Side-chain replacements in a nanobody against a GIY-YIG domain protein

The target is a GIY-YIG domain-containing protein from Cyanobacteriota: MTEDIQSLASLEFIPYIDSEGKLPDFVQGKIGVYAIFDSEKVLQFVGYSRDIYLSLKQHLVRQTQYCYWLKVQTIDKPSRTILESIRSSWIAENGSQPQGNGVDAAKWNDPIDTKTVMTAEETANYEGIFADEIAKDKLLKNVARRVENEIFALLKARGVTEEIRFNPKLKTSGLLDLK

The starting nanobody, numbered sequentially along its chain, is: EVQLVESGGGLVQAGDSLRLSCTASGRTSSSDVMAWFRQAPGKEREFVSVIFRDIGDTDYADSVRGRFSISADSAKNTVYLQMNSLKPEDTAVYYCAVDESGARSSVRYGEVYDHWGQGTQVTVSS

Modelled complex:
Amino acid sequence: MTEDIQSLASLEFIPYIDSEGKLPDFVQGKIGVYAIFDSEKVLQFVGYSRDIYLSLKQHLVRQTQYCYWLKVQTIDKPSRTILESIRSSWIAENGSQPQGNGVDAAKWNDPIDTKTVMTAEETANYEGIFADEIAKDKLLKNVARRVENEIFALLKARGVTEEIRFNPKLKTSGLLDLK
Amino acid sequence: EVQLVESGGGLVQAGDSLRLSCTASGRTSSSDVMAWFRQAPGKEREFVSVIFRDIGDTDYADSVRGRFSISADSAKNTVYLQMNSLKPEDTAVYYCAVDESGARSSVRYGEVYDHWGQGTQVTVSS
Repeated sequence: MTEDIQSLASLEFIPYIDSEGKLPDFVQGKIGVYAIFDSEKVLQFVGYSRDIYLSLKQHLVRQTQYCYWLKVQTIDKPSRTILESIRSSWIAENGSQPQGNGVDAAKWNDPIDTKTVMTAEETANYEGIFADEIAKDKLLKNVARRVENEIFALLKARGVTEEIRFNPKLKTSGLLDLK
Repeated sequence: EVQLVESGGGLVQAGDSLRLSCTASGRTSSSDVMAWFRQAPGKEREFVSVIFRDIGDTDYADSVRGRFSISADSAKNTVYLQMNSLKPEDTAVYYCAVDESGARSSVRYGEVYDHWGQGTQVTVSS
């Protein structure tokens, strides 16, 4: 028997970031399905995770402008079948596939690839490096640090006080993702 | 410190199975994340499978899902990759990798992993 699926309509909206700048406390250590809504309460993404807290932090740094409201259903034990069933039911209830589950899926699910947002100067410098992987790695790390600083500024403007640490191991590839 | 030794590679026919082993020595922890990557000639190294040893959770690249299975034997500090229904495109050197920091994201990116084995060759003839 599949676990009971709560409808999106039956769930209450929860602020993504509370008045103290924190993610909802109740998702700590929880497995489940989450729906992310923008400031106009339009559904942007439905995901599931065995670590909802970490996943919400990752989505926050990847898609800050869309992370305003949540609806959550937790389960006690990991089950991909149950998680998939809930996610599919919520997307069907919405009546259309959210952009984050379709054309923008990579923006929600993958590390930030800072090579896609290099400045013209950074691009010219990168393309001017031949057969010098150390120099390329250093340039990519610097691009990643610039983008990281821009993200921190956006989070500060949103009032986020959660500890956010990008994995330094990924920066030499120009990638940003949380540890 | 941590050393990884892969074994179990070889030459097989399409449709055959192989089981790869990766034995870790030195300082290891049940919170370590262990993965298999592979590199075919002339191609970039690619993710194959990962296991989160503390909880037994696993994940797979789409190209191998349903055919490959990763598992661990904590008593032997060994991780296995059971490869079924092998295809010529599975031909590659297979590498075992470990991340001691307990990363829970980006695990398909090789940059996350602290230590790598020497690799074991798998060749699948048509």

Every structure and every effect on binding described here comes from computer prediction, and none has been measured.

The first mutant combines S31I in CDR1 with S101N in CDR3. The binder's Ser31 has no steady partner, and its Ser101 only grazes the target's Lys169. Judged against the starting design, the mutant's predicted hold is looser. It settles into no reliable pose, and the effects of the two replacements cannot be separated. The starting design remains the incumbent, the best so far and the parent of each new mutant.

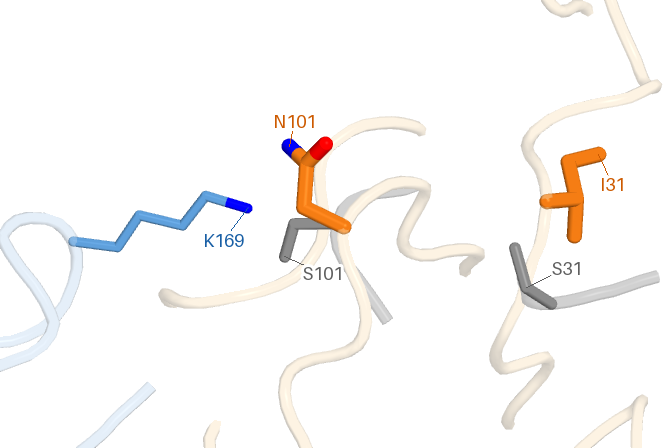
S31I and S101N are laid onto the earlier pose near Lys169, with old side chains gray, new ones orange and target residues blue. These views use one predicted model apiece and draw its polar contacts as dashes; the text goes by what most predictions agree on, which may be fewer bonds.

Next, S106M and D114E are made together in CDR3. Ser106 rests against the target's Asp177 and hydrogen-bonds to it, while Asp114 forms a salt bridge with the target's Lys169. Under this pair, computed affinity moves sharply downward. No dependable pose emerges. Methionine lacks serine's hydroxyl and glutamate holds its charge farther out than aspartate, so either could disturb a polar contact.

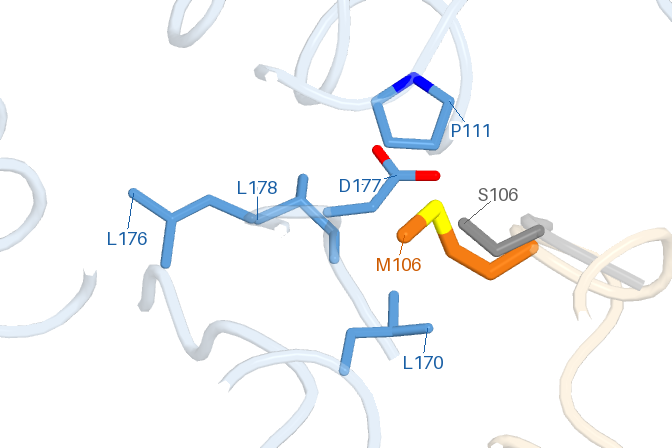
S106M is laid onto the earlier pose among the target's Pro111, Leu170 and Asp177.

S101Y changes only the CDR3 serine that brushes the target's Lys169. If this replacement is made, binding is predicted to be much poorer. The nanobody can no longer be placed with confidence. A large aromatic ring may not fit this part of the loop, even though the serine contributes little contact.

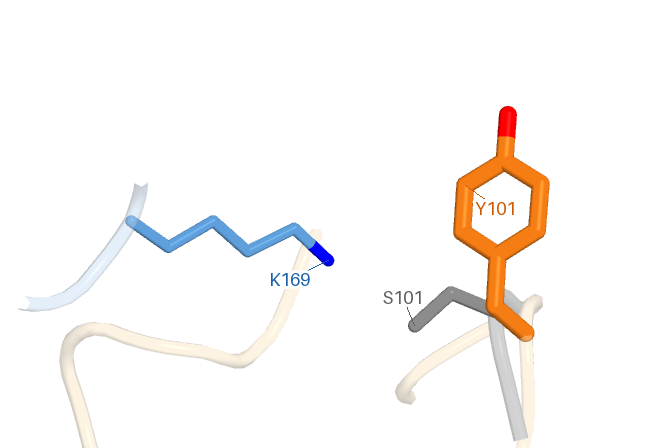
S101Y is laid onto the earlier pose beside the target's Lys169.

E111L replaces a CDR3 glutamate that lies against the target's helical Ser173 and hydrogen-bonds to it. The predicted change in binding is a decrease. Leucine leans on the target's Leu170 instead, and this nonpolar contact apparently does not repay the lost hydrogen bond.

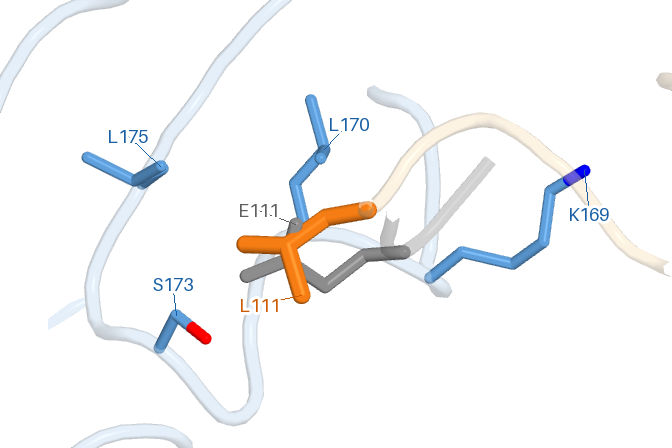
E111L is shown with the target's Lys169, Leu170, Ser173 and Leu175.

Another CDR3 mutant pairs R104E with E111Q. Arg104 lies against the target's Leu54, and Glu111 bonds to the target's Ser173. For this mutant, predicted affinity is far down. Its pose is uncertain. One replacement reverses a charge and the other removes one, and either or both could be responsible.

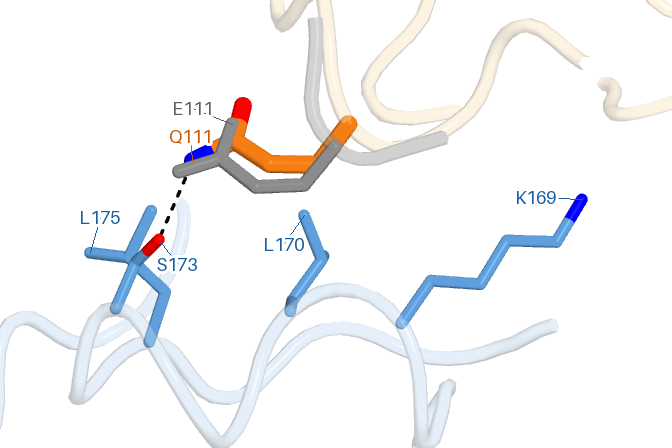
E111Q is shown with the target's Lys169, Leu170, Ser173 and Leu175.

E111D keeps the charge of the glutamate bonded to the target's Ser173 but shortens it by one carbon. Compared with the incumbent, this mutant has a looser modelled grip. There is no trustworthy pose to inspect, but the result suggests that reach matters as well as charge in this setting.

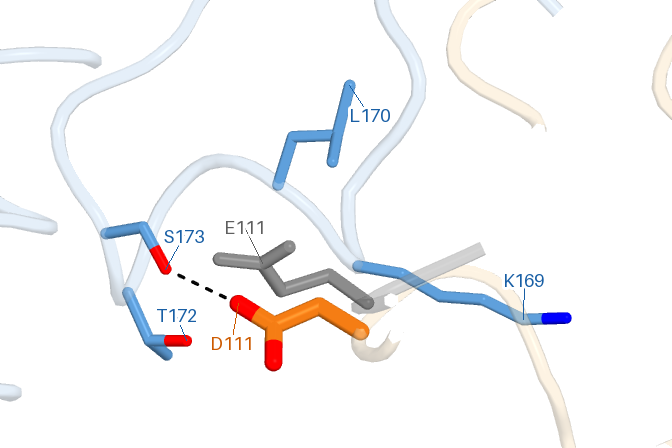
E111D appears with the target's Lys169, Leu170, Thr172 and Ser173.

G102I puts a branched side chain on a CDR3 glycine that has no lasting contact with the target. Under G102I, predicted affinity moves upward, and this mutant becomes the incumbent. Ile102 itself only skims the target's Arg50. Elsewhere, the binder's Ser31 gains a backbone hydrogen bond to that arginine, its Phe52 packs against the same residue, and its Ile55 meets the target's Pro78, while its Ser106 stops packing against the target's Asp177. Isoleucine is much less flexible than glycine, so it may act indirectly by restricting the loop and adjusting how the nanobody sits.

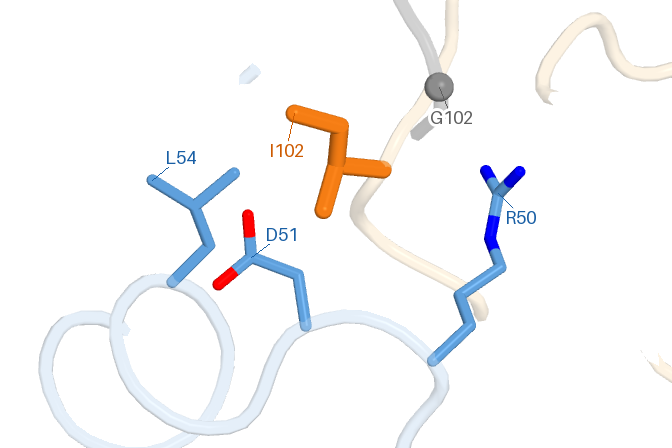
G102I is shown near the target's Arg50, Asp51 and Leu54, with the old binder laid onto the new pose.

With Ile102 carried forward, S105N and Y109D are tried together in CDR3. Ser105 now hydrogen-bonds to the target's Arg62 and Asp177 and touches its Asp110 and Pro111. Tyr109 covers the target's Pro111, Leu170 and Leu175. If both replacements are made, binding is expected to be far poorer. No convincing pose is found. Aspartate seems ill suited to the tyrosine's nonpolar patch, but this pair cannot isolate its effect.

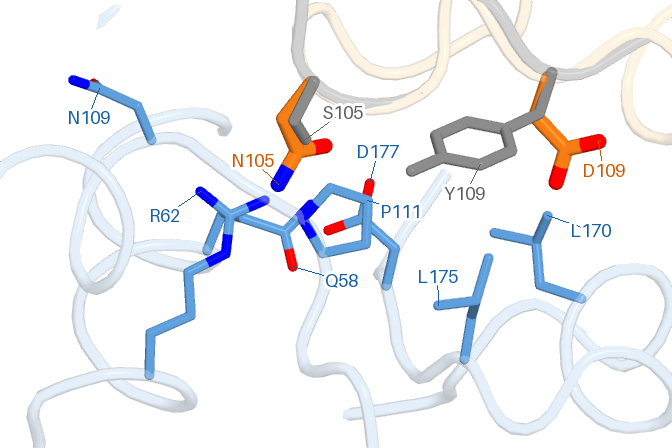
S105N and Y109D are laid onto the earlier pose by the target's Arg62, Pro111, Leu170, Leu175 and Asp177.

The next mutant joins I55L to E111D. In CDR2, Ile55 packs against the target's Arg50 and Pro78 and shares a backbone-to-backbone hydrogen bond with its Arg80. Glu111 touches the target's Leu170 and bonds to its Ser173. The predicted change in binding is essentially none, so the incumbent stays. Leu55 retains only the Pro78 contact, Asp111 just grazes the target's Lys169, Thr172 and Ser173, and the binder's Ser31 and Phe52 let go of the target's Arg50. These thinner contacts do not explain why the pair is tolerated when E111D alone set the starting design back.

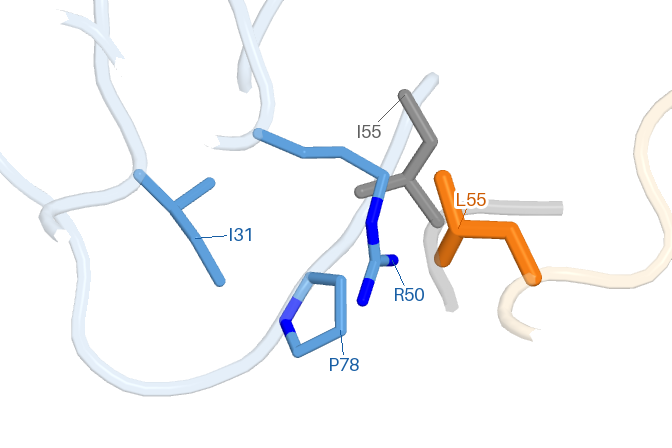
I55L is shown with the target's Ile31, Arg50 and Pro78.

V112I adds a carbon to the CDR3 valine resting on the target's Leu170. Here, computed affinity is down. Isoleucine keeps that contact, and the binder's Ile102 and Ala103 gain packing against the target's Arg50 and Leu54, respectively. However, the binder's Ser105 comes away from the target's Asp110 and Pro111. The added bulk may shift the loop, trading useful contacts for less useful ones.

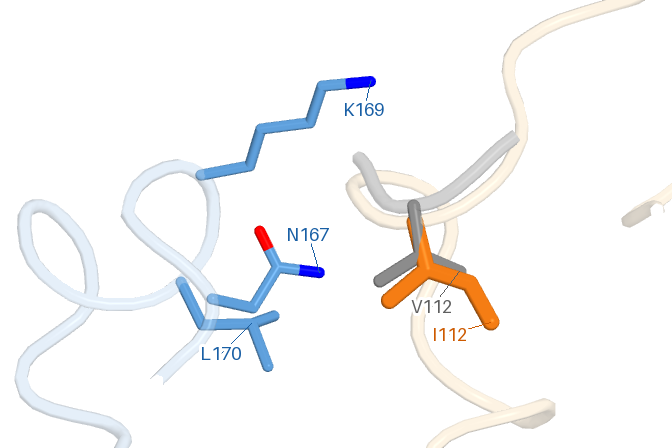
V112I is shown with the target's Asn167, Lys169 and Leu170.

D57S removes the CDR2 aspartate that, in the incumbent, lies against the target's Arg80 and forms a salt bridge with it. Judged against the incumbent, the mutant's predicted hold is much looser. It has no well-defined pose. Serine is polar but uncharged, so loss of the ion pair is a likely cause.

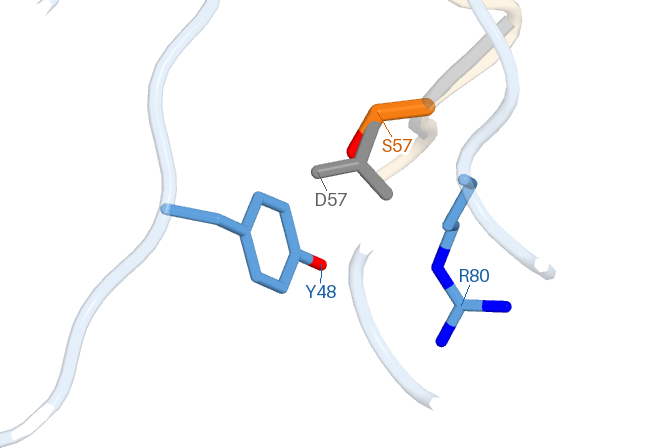
D57S is laid onto the earlier pose beside the target's Tyr48 and Arg80.

V112L gives the valine on the target's Leu170 a longer side chain that branches farther out. With this replacement, modelled affinity falls steeply. Leucine touches both Lys169 and Leu170 of the target, while the binder's Ser105 again loses its packing against the target's Asp110. Both larger residues fare worse than valine, which suggests a snug site where more contact need not mean a better fit.

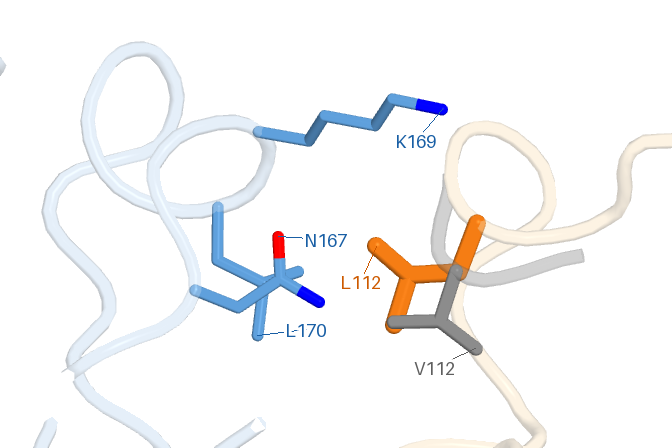
V112L appears with the target's Asn167, Lys169 and Leu170.

S105N is now made alone, at the serine that bonds to the target's Arg62 and Asp177. With asparagine here, binding is predicted to be much poorer. The complex has no reliable arrangement, so this replacement is enough to do serious harm without Y109D. The larger amide probably cannot fit where the small hydroxyl makes its bonds.

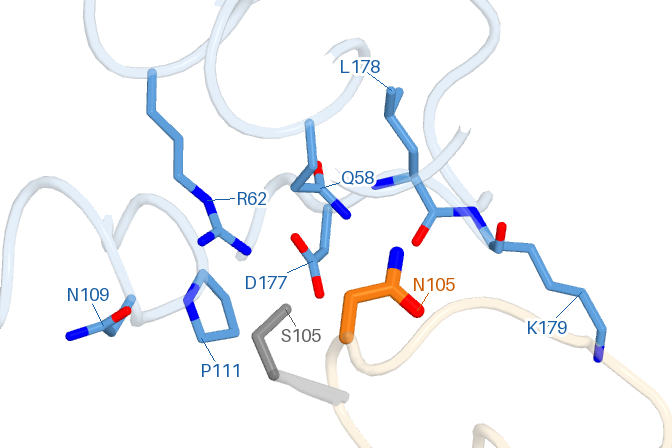
S105N is laid onto the earlier pose among the target's Gln58, Arg62, Pro111 and Asp177.

A103G strips the methyl group from a CDR3 alanine in light contact with the target's Gln58, Leu178 and Lys179. The computed effect on binding is a decrease. Glycine brushes the target's Leu54 and Gln58, and the binder's Ile55 loses its backbone bond to the target's Arg80. A more flexible loop may seat the nanobody less steadily.

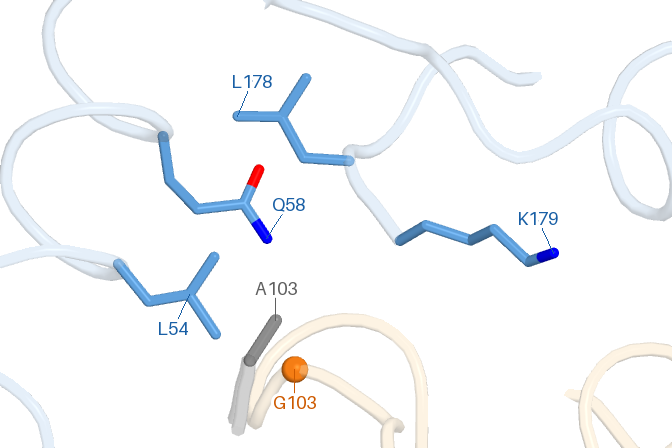
A103G is shown with the target's Leu54, Gln58, Leu178 and Lys179.

R104D reverses the charge of a CDR3 arginine that now only skims the target's Tyr48. For this mutant, expected affinity is sharply down. Aspartate makes glancing contact with the target's Arg50, but no salt bridge. Such faint contacts do not account for so large a loss.

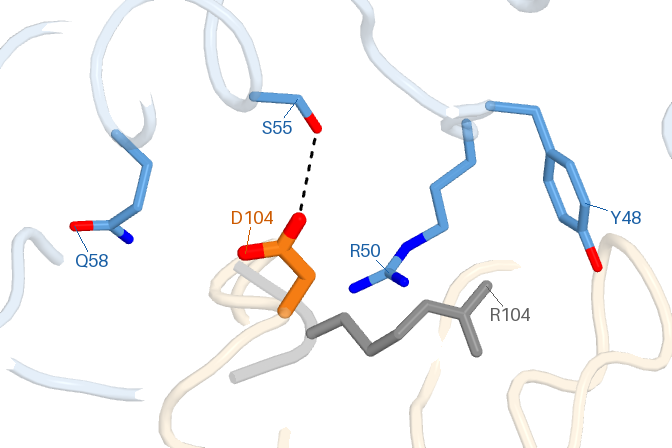
R104D is shown with the target's Tyr48, Arg50, Ser55 and Gln58.

D57M and E100P come together. Asp57 pairs with the target's Arg80, whereas Glu100 in CDR3 has no consistent partner. Beside the incumbent, this mutant has a far looser predicted hold. Methionine lies against the target's Tyr48 and Arg80 without a salt bridge, and proline finds no steady contact. The binder's Ile55 also loses its backbone bond to that arginine, and its Ser105 leaves the target's Pro111. The missing charge would agree with D57S, although proline may also distort the loop.

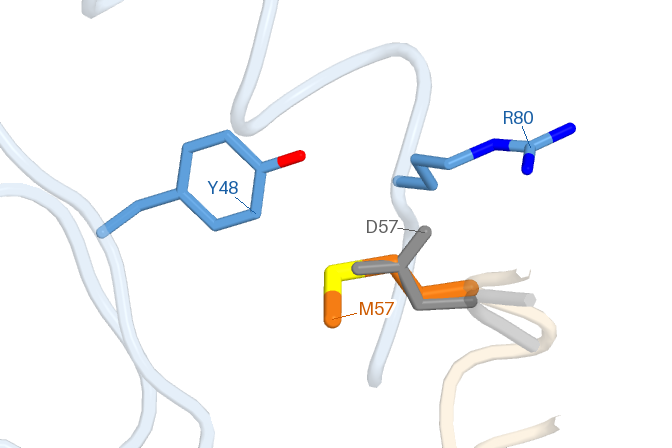
D57M is shown with the target's Tyr48 and Arg80.

S105G removes the side chain of the serine that bonds to the target's Arg62 and Asp177. Under S105G, predicted affinity moves downward. Glycine scarcely reaches that aspartate, and the binder's Ile55 no longer packs against the target's Arg50. Read alongside S105N, this suggests that the hydroxyl is useful and that crowding its site costs more than leaving it empty.

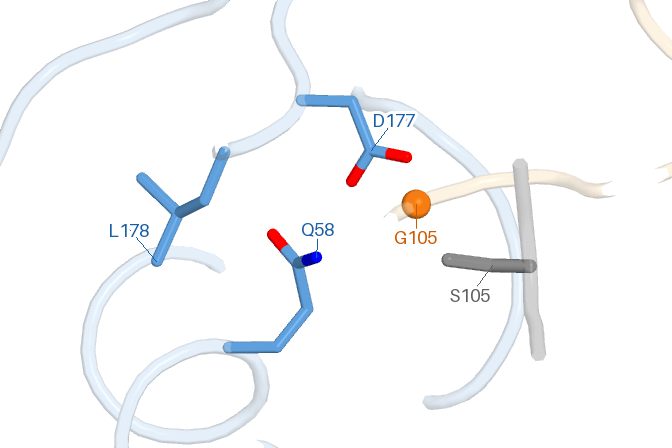
S105G is shown near the target's Gln58, Asp177 and Leu178, with the old binder laid onto the new pose.

S101N and G110P alter two CDR3 residues that have no steady target contact in the incumbent. If both are made, binding is predicted to be better, and this mutant takes over. Asn101 only brushes the target's Lys179, and Pro110 has no regular partner. Elsewhere, the binder's Asp57 and Asp99 gain salt bridges to the target's Arg50 and Lys169, respectively. That arginine loses its contacts with the binder's Ser31, Phe52 and Asp54, and now lies near the like charge of the binder's Arg104. Proline may stiffen the loop helpfully, but neither replacement is tested alone, so neither can take the credit.

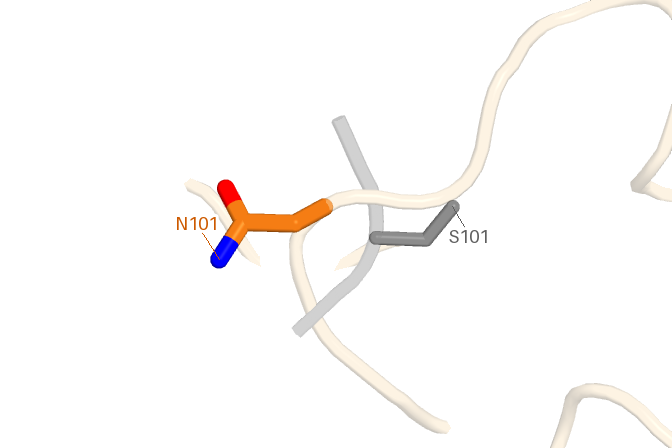
S101N is shown with the old binder laid onto the new pose and no target residue close enough to draw.

The best design overall carries S101N, G102I and G110P. It is predicted to bind far better than the starting nanobody, with moderate confidence in the modelled interface.

Its sequence is: EVQLVESGGGLVQAGDSLRLSCTASGRTSSSDVMAWFRQAPGKEREFVSVIFRDIGDTDYADSVRGRFSISADSAKNTVYLQMNSLKPEDTAVYYCAVDENIARSSVRYPEVYDHWGQGTQVTVSS

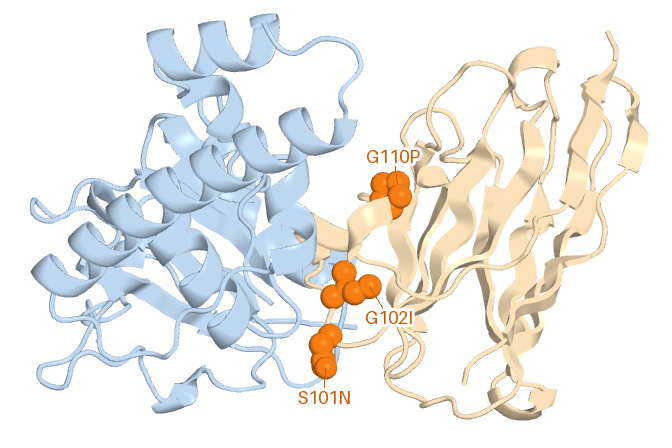
The whole final complex has the target in pale blue, the binder in pale orange and the side chains changed from the start as orange spheres.

Against this target, the predictions favor a binder with acidic side chains facing the target's basic ones: Asp57 for the target's Arg50 (or its Arg80 in an earlier pose), and Asp99 and Asp114 for its Lys169. They favor small hydroxyl side chains in the middle of CDR3, where Ser105 bonds to the target's Gln58, Arg62 and Asp177, and Ser106 bonds to the same aspartate. The binder's Glu111 supplies the reach for a hydrogen bond to the target's Ser173. Packing comes from the aromatic Tyr109 over the target's Pro111, Leu170 and Leu175, the compact Val112 against its Leu170, and Ile55 along its Arg50.

The predictions argue against removing the binder's charge at position 57, placing a large ring at 101, putting glycine at 103 or 105, making 104 acidic, enlarging 105 or 112, or making 111 nonpolar. Both improved mutants replace a CDR3 glycine that has no steady target contact with a more constrained residue, once alongside another replacement. What the predictions appear to favor is keeping the contact side chains and steadying the loop that presents them.